Target, a HEAT repeat-containing protein from Desulfofustis: MDDELLQVIKDFLNMGHVDNIVAMFHRGACPFGWTGAILDDERLTVRLGVAVVFEELQRRRAERMGSAISSLMPLLASEHAYLRGDAITVLGFIATPEALELIRAQADDPHPLVREIVADILTEQPDRGEQSGS

Starting nanobody (VHH), numbered sequentially along the chain: QVQLVESGGGLVQAGGSLRLSCTASGRISSKDDLAWFRQAPGKEREFLATVRKRRRTKYYMDSVKGRFTISRDKGKNTVYLQMDSLKPEDTAVYYCTAFNFPNLKPLYWGQGTQVTVSS

A model of the two together, with the target as the first chain:
Amino acid sequence: MDDELLQVIKDFLNMGHVDNIVAMFHRGACPFGWTGAILDDERLTVRLGVAVVFEELQRRRAERMGSAISSLMPLLASEHAYLRGDAITVLGFIATPEALELIRAQADDPHPLVREIVADILTEQPDRGEQSGS
Amino acid sequence: QVQLVESGGGLVQAGGSLRLSCTASGRISSKDDLAWFRQAPGKEREFLATVRKRRRTKYYMDSVKGRFTISRDKGKNTVYLQMDSLKPEDTAVYYCTAFNFPNLKPLYWGQGTQVTVSS
Repeated sequence: MDDELLQVIKDFLNMGHVDNIVAMFHRGACPFGWTGAILDDERLTVRLGVAVVFEELQRRRAERMGSAISSLMPLLASEHAYLRGDAITVLGFIATPEALELIRAQADDPHPLVREIVADILTEQPDRGEQSGS
Repeated sequence: QVQLVESGGGLVQAGGSLRLSCTASGRISSKDDLAWFRQAPGKEREFLATVRKRRRTKYYMDSVKGRFTISRDKGKNTVYLQMDSLKPEDTAVYYCTAFNFPNLKPLYWGQGTQVTVSS
């Protein structure tokens, strides 16, 4: 991992230059496997920026978003509820079957904010309604 | 031609609640959403909360997560901020803004509404 580039990405997000980072993911200049390292930042603006990047990538139907999942998994075990919640939010935009399964596994998180995020995401997913009958 | 109108501010004791509302009129880009910022005495304006039109995803400043709830009227340019368990640190002028996603840039500001939390 190029630590200089990683820091530039975080700084751009902190300054609100989200469009640049969306373009980098789209071009492959930023690997999706860096997502967890980028998100792991104390600065809200950086973490918000990552969420907005993934929301935009979802809107554009970007391919290979699922390759970010492995980098987010350690954050689901973070001692910081804000990191657990923000990782879950990004998984919600990835929205592959694997990502949704990981989100469901967090439904009993000890922190009420994290449980709210899980519930909001699962309520918005089309597959939830189809799983109730058979 | 864009007007942003905040209401609901006031004086409240610590532990109390307030509900702010913001309505936008005029032309706002389909990419822009409404957000709340606040400015505490002697500090810069800071992002507080927004809710996206698409998927109704909510974003909050860390210090208010779990205490504040943002919501919006479906089909309207109106957002609400329910503020519970208020602390003296929440004392600020609360601004509504039209917020440019994905650029995270405020474009238009309301006049602001004062929230004062007494200890």

All structures here were modeled, so read every effect on binding as a prediction rather than a measurement.

## Candidate 1

With R52K and R54H in CDR2 and P102L in CDR3, the nanobody was predicted to bind worse than the starting design. Originally, Arg52 formed a salt bridge with the target's Glu55, Arg54 hydrogen-bonded to its Gln58, and Pro102 rested against its Asp19. Lysine and histidine may have lacked arginine's reach, but the model found no reliable placement to check this against.

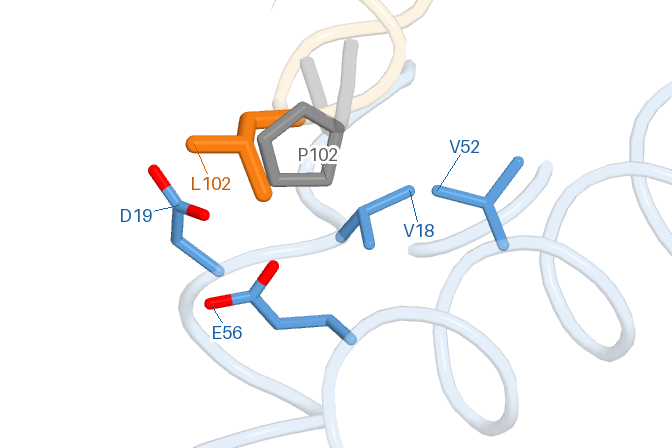
P102L near the target's Val18, Asp19, Val52 and Glu56, with the old side chain gray, the new one orange and target residues blue. Dashes in these pictures mark polar contacts in a single prediction; some don't hold up in repeat predictions, and the text doesn't count them.

## Candidate 2

R55T and Y59L in CDR2, plus L104R in CDR3, were predicted to diminish binding sharply. Arg55 had hydrogen-bonded to target Gln58, Tyr59 had touched target Leu48, Ala51 and Glu55, and Leu104 had lain against target Gly16, Val18 and Leu48. No dependable pose emerged. Putting a charge on that nonpolar patch was one plausible cost, and the starting design remained the current lead.

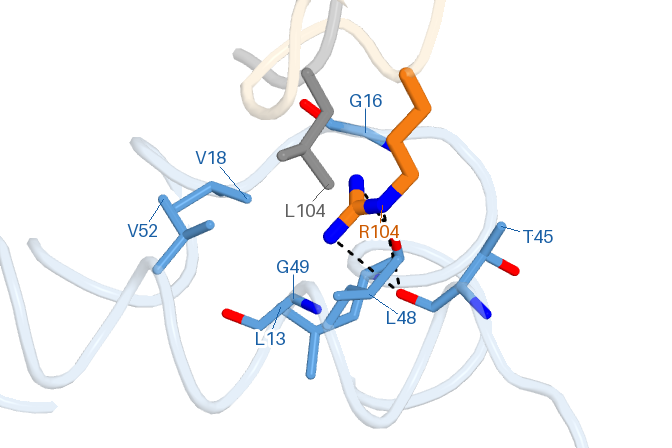
L104R beside the target's Gly16, Val18, Thr45 and Leu48.

## Candidate 3

Combining R55F, T57G and L104W gave a nanobody predicted to bind better. Phe55 traded arginine's hydrogen bond for broad contact with the target's Gly92, Phe93, Asp120, Ile121 and Glu124, a partly hydrophobic surface that plausibly suited an aromatic ring. Gly57 gave up threonine's contact with target Phe93, while Trp104 covered target Gly16, Thr45 and Leu48.

The pose also shifted. The binder's Arg54 reached target Phe93 and its Arg56 paired with target Asp120, while framework Asp62 lost its salt bridge to target Arg47. No single change could be credited, and all three were carried into the current lead.

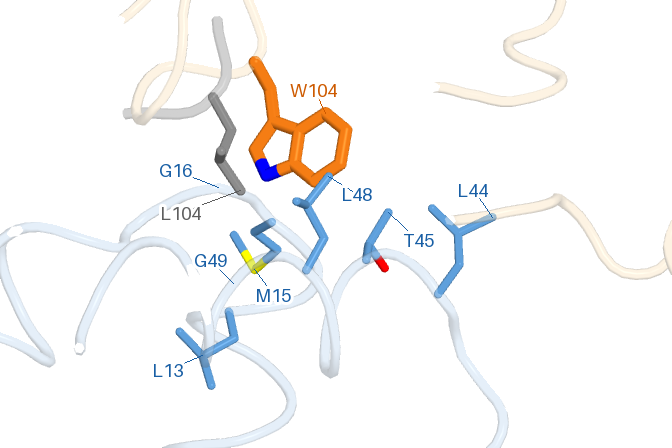
L104W among the target's Gly16, Leu44, Thr45 and Leu48.

## Candidate 4

The predicted effect of R54T with F55W was strongly negative. In the current lead, Arg54 formed salt bridges with target Glu55 and Glu124 and a hydrogen bond with target Gln58. Threonine could offer neither that charge nor that reach, and tryptophan may have been too bulky for Phe55's site. The pose was too uncertain to tell.

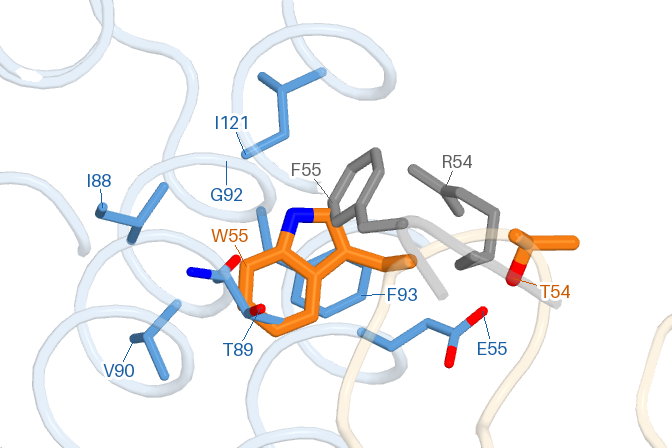
F55W and R54T laid onto the earlier design's pose, near target Glu55, Gly92, Phe93 and Ile121.

## Candidate 5

R54Q and Y59R made the nanobody much less likely to bind, by the model, which could not settle on a complex. Gln54 kept hydrogen-bonding groups but lacked the charge that had paired with the target's glutamates. Arg59 replaced a ring lying on target Leu48, and probably suited that hydrophobic neighbor less well.

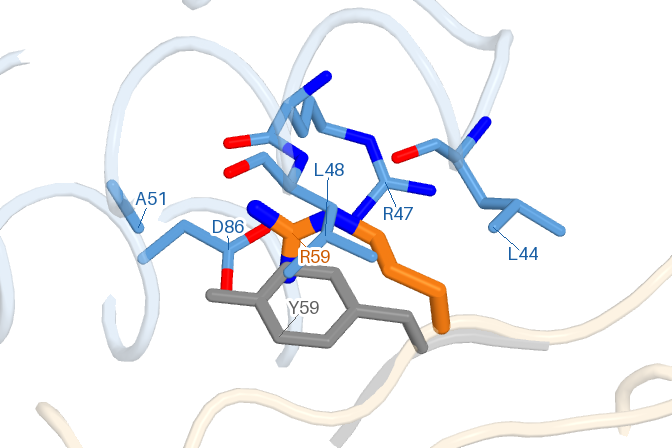
Y59R laid onto the earlier design's pose, beside target Leu44, Arg47, Leu48 and Asp86.

## Candidate 6

A candidate carrying K58N in CDR2 and W104L was predicted to bind far worse. Lys58 had touched target Leu113 and formed a salt bridge with target Glu116, which neutral asparagine could not reproduce. Leu104 restored the starting residue in place of the ring covering target Gly16, Thr45 and Leu48. Without a trustworthy pose, the two effects could not be separated.

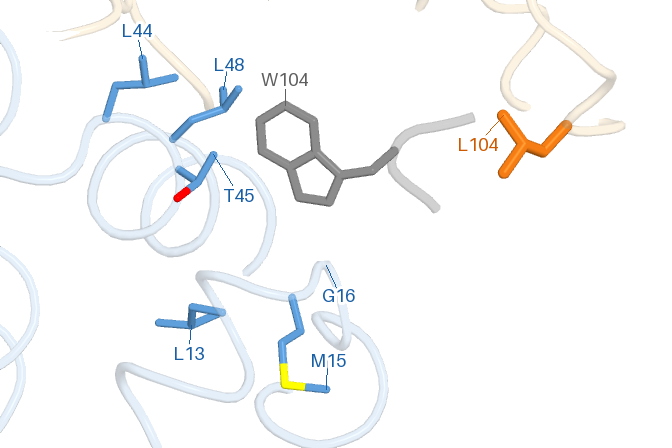
W104L laid onto the earlier design's pose, near target Gly16, Thr45 and Leu48.

## Candidate 7

Together, F55Y, R56I and Y59G were predicted to diminish binding greatly. Tyr55 added a hydroxyl to the ring lying against target Phe93 and Ile121. Ile56 removed the charge that had paired with target Glu116 and Asp120, and Gly59 left no side chain to cover target Leu48. Any of these might have mattered, as the modeled placement was unreliable.

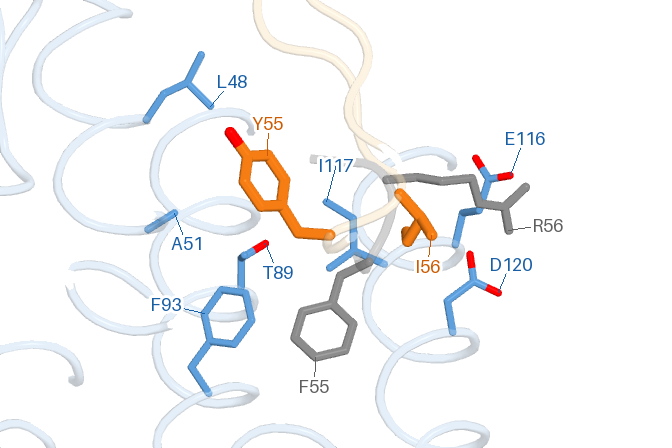
F55Y and R56I near the target's Phe93, Glu116, Ile117 and Asp120.

## Candidate 8

For R54V with F55G, the predicted effect was heavily negative. Valine could not make Arg54's links to target Glu55, Gln58 and Glu124, and glycine removed the ring beside target Phe93 and Ile121. Stripping polar and hydrophobic contacts from the same stretch of CDR2 may explain why no convincing complex formed.

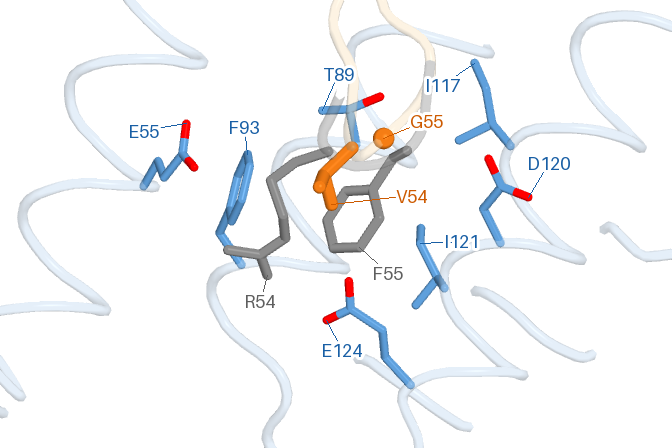
F55G and R54V laid onto the earlier design's pose, by target Glu55, Phe93, Ile121 and Glu124.

## Candidate 9

P102R alone was predicted to boost binding substantially. Pro102 had only grazed the target's Gly16, Val18, Asp19 and Val52. Arg102 formed salt bridges with target Asp19 and Glu56, and its backbone hydrogen-bonded to that of target Val18, something proline's backbone nitrogen cannot do.

The new charge also sat near the target's Arg59 and Arg60, but the acidic partners apparently outweighed that repulsion. This candidate became the current lead.

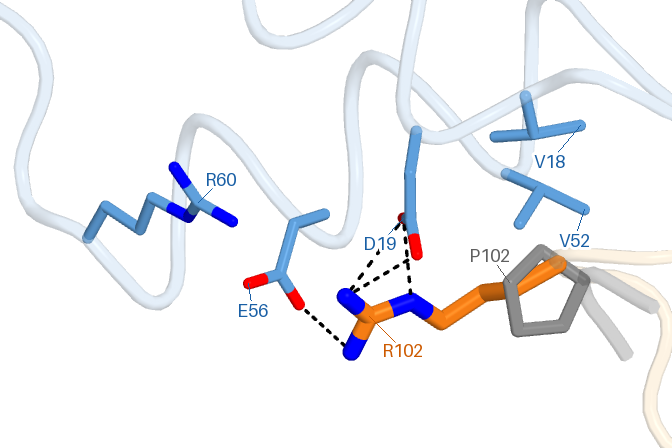
P102R with the target's Val18, Asp19, Val52, Glu56 and Arg60.

## Candidate 10

With R52N, R54N and R102H, the nanobody was predicted to bind much worse. Asn52 scarcely reached target Glu55, where arginine had made a salt bridge. Asn54 hydrogen-bonded to that glutamate but lost target Gln58, Phe93 and Glu124. His102 kept hydrogen bonds to target Val18 and Asp19, without the salt bridges. Shorter, largely neutral side chains seemed poor substitutes for arginine against these acidic residues.

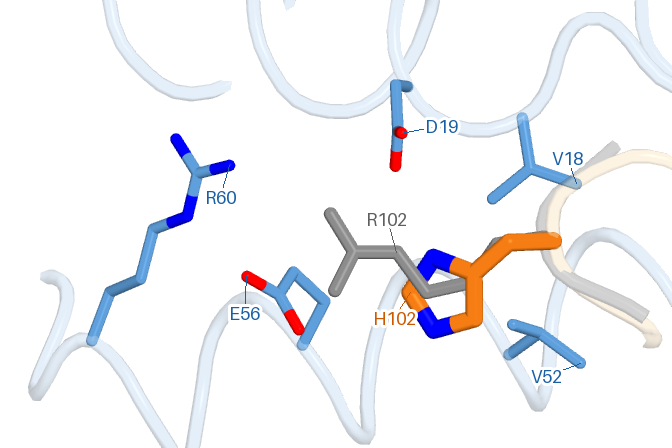
R102H next to the target's Val18, Asp19, Val52 and Glu56.

## Candidate 11

R54I, F55G and W104Y left the design far less likely to bind, by the model, and its placement was unresolved. The CDR2 changes again removed Arg54's charge from target Glu55 and Glu124 and Phe55's ring from target Phe93. Those losses could have sufficed, so little was learned about tyrosine's fit against target Thr45 and Leu48.

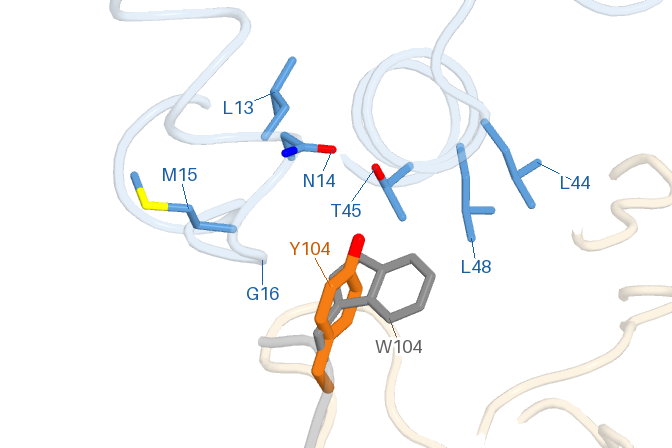
W104Y near the target's Gly16, Leu44, Thr45 and Leu48.

## Candidate 12

R56N in CDR2 and N103T in CDR3 were predicted to boost binding. Asn56 still touched target Asp120 but gave up arginine's salt bridges to it and to target Glu116. Thr103, like the asparagine before it, only brushed target Gly16.

Elsewhere, the binder's Phe55 gained a backbone hydrogen bond to target Glu124 and its Tyr59 reached target Leu44, while its Arg54 lost the salt bridge to target Glu55. CDR2 may have settled more comfortably, though the contacts did not clearly explain the gain. Both changes joined the current lead.

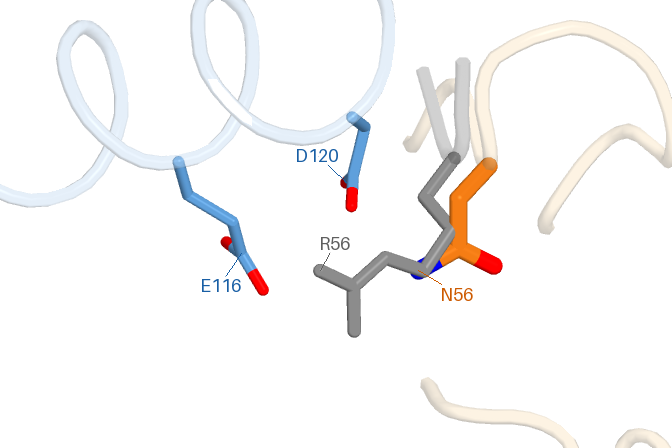
R56N beside the target's Glu116 and Asp120.

## Candidate 13

The predicted effect of T50S and Y59E in CDR2, with F101W in CDR3, was strongly negative. All three original residues had met target Leu48, Thr50 only marginally, and Tyr59 had also covered target Leu44. Glu59 would have brought a negative charge to those leucines, near target Asp86, and Trp101 may have crowded the site. No reliable pose confirmed either idea.

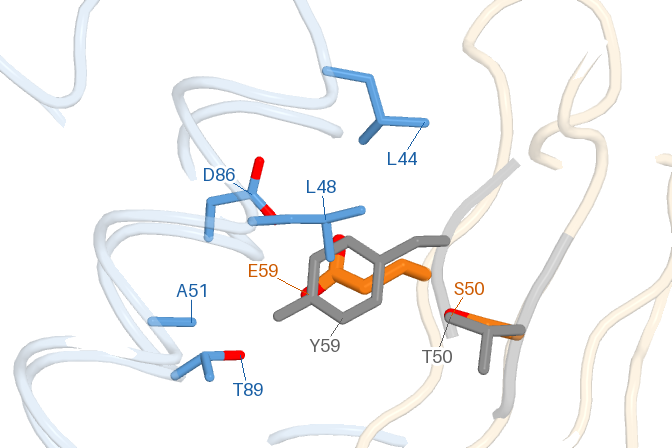
Y59E and T50S near the target's Leu44, Leu48, Ala51 and Asp86.

## Candidate 14

A nanobody with F55H, Y59M and R102H was predicted to bind far worse. In a shifted pose, His55 retained only target Glu124 from phenylalanine's site, and Met59 kept target Leu48 but lost Leu44. His102 hydrogen-bonded to target Asp19 in place of arginine's salt bridges. The binder's Arg54 also lost target Phe93 and Glu124, suggesting that CDR2 had loosened more widely.

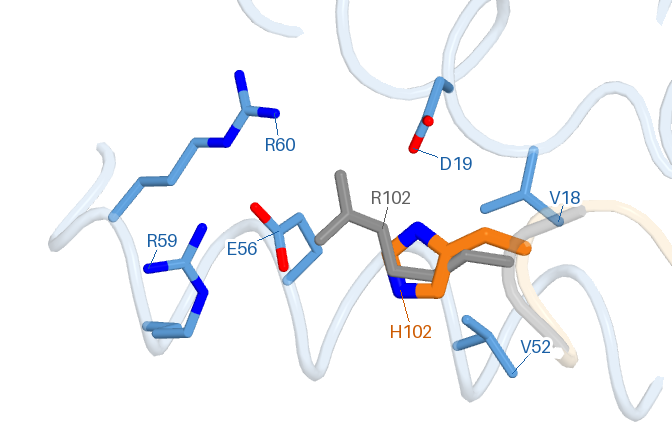
R102H among the target's Asp19, Val52, Glu56, Arg59 and Arg60.

## Candidate 15

R52N, Y59I and R102N were predicted to diminish binding markedly. The asparagines removed the charges that had paired with target Glu55 at position 52, and with target Asp19 and Glu56 at position 102. Ile59 stayed hydrophobic but may not have spanned target Leu44 and Leu48 as tyrosine did. The model offered no credible arrangement.

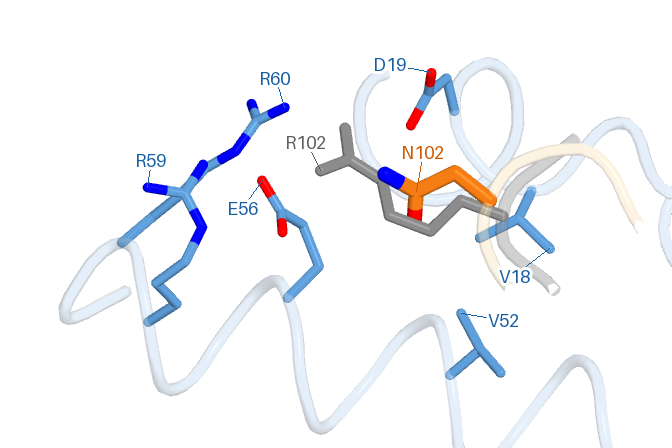
R102N near the target's Asp19, Glu56, Arg59 and Arg60.

## Candidate 16

With W104H alone, the nanobody was predicted to bind about as well as the current lead. His104 kept the contact with target Gly16 but let go of Thr45 and Leu48. Meanwhile, the binder's Phe101 gained target Val52 and its Arg102 moved away from target Arg59. These adjustments may have compensated, or tryptophan's extra coverage may have mattered little. The change was not kept.

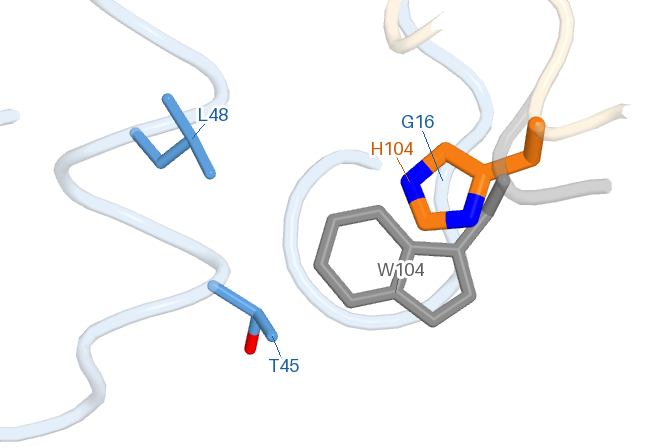
W104H beside the target's Gly16, Thr45 and Leu48.

## Candidate 17

R54W, Y59W and F101V made the design much less likely to bind, by the model. Trp59 extended beyond target Leu44 and Leu48 to Arg47, Ala51 and Asp86, and Val101 added target Val52 to its Leu48 contact. Trp54 hydrogen-bonded to target Glu55 but lost Gln58, Phe93 and the salt bridge to Glu124. Losing the arginine was a plausible cause, and wider contact elsewhere did not rescue the candidate.

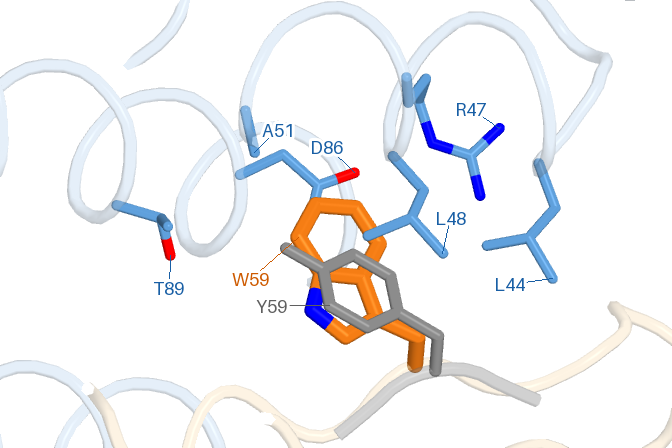
Y59W with the target's Leu44, Arg47, Leu48, Ala51 and Asp86.

## Candidate 18

On its own, F55N had a large negative predicted effect. Asn55 still touched target Phe93 but lost Gly92, Ile121 and Glu124, including the backbone hydrogen bond. Its neighbors suffered too, as Arg54 lost its salt bridge to target Glu124 and Asn56 left target Asp120. This suggested that the phenylalanine both covered a hydrophobic surface and held the loop in place.

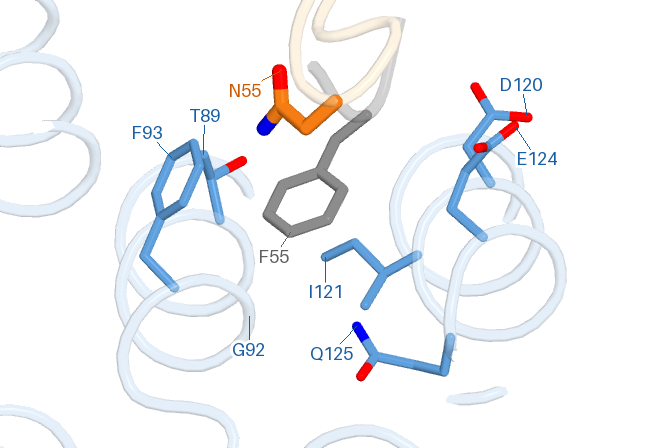
F55N near the target's Gly92, Phe93, Ile121 and Glu124.

## The final design and what the target wants

Candidate 12 was the best overall, carrying R55F, R56N, T57G, P102R, N103T and L104W. It was predicted to bind far better than the starting design, and its interface was modeled with confidence.

Final sequence: QVQLVESGGGLVQAGGSLRLSCTASGRISSKDDLAWFRQAPGKEREFLATVRKRFNGKYYMDSVKGRFTISRDKGKNTVYLQMDSLKPEDTAVYYCTAFNFRTWKPLYWGQGTQVTVSS

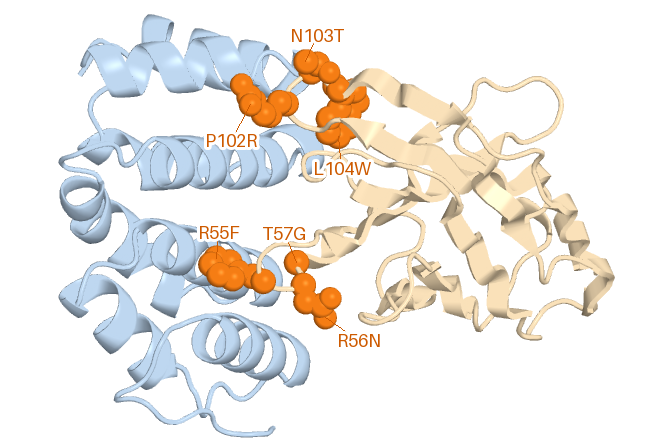
The whole final complex, with the target pale blue, the binder pale orange and side chains that differ from the start as orange spheres.

The predictions favored hydrophobic contacts flanked by well-placed positive charges. The clearest evidence came from single changes at two binder positions. Position 55 wanted phenylalanine against target Gly92, Phe93 and Ile121, and position 102 wanted arginine between target Asp19 and Glu56.

The model also favored keeping Arg52 for target Glu55, Arg54 for target Gln58 and Glu124, and Lys58 for target Glu116. Tyr59 and Phe101 covered target Leu48, with Tyr59 and framework Phe47 and Met61 meeting target Leu44. Every candidate that replaced Arg52, Arg54, Lys58, Tyr59 or Phe101 was predicted to bind worse, though always with other changes present. There was more freedom at position 104, where histidine matched tryptophan, and at position 56, whose salt bridges were dispensable in the final design.

The predictions argued against a small polar residue at position 55 and, less directly, against shortening or neutralizing the arginines at 52, 54 and 102 or placing charges against the target's Leu44 and Leu48.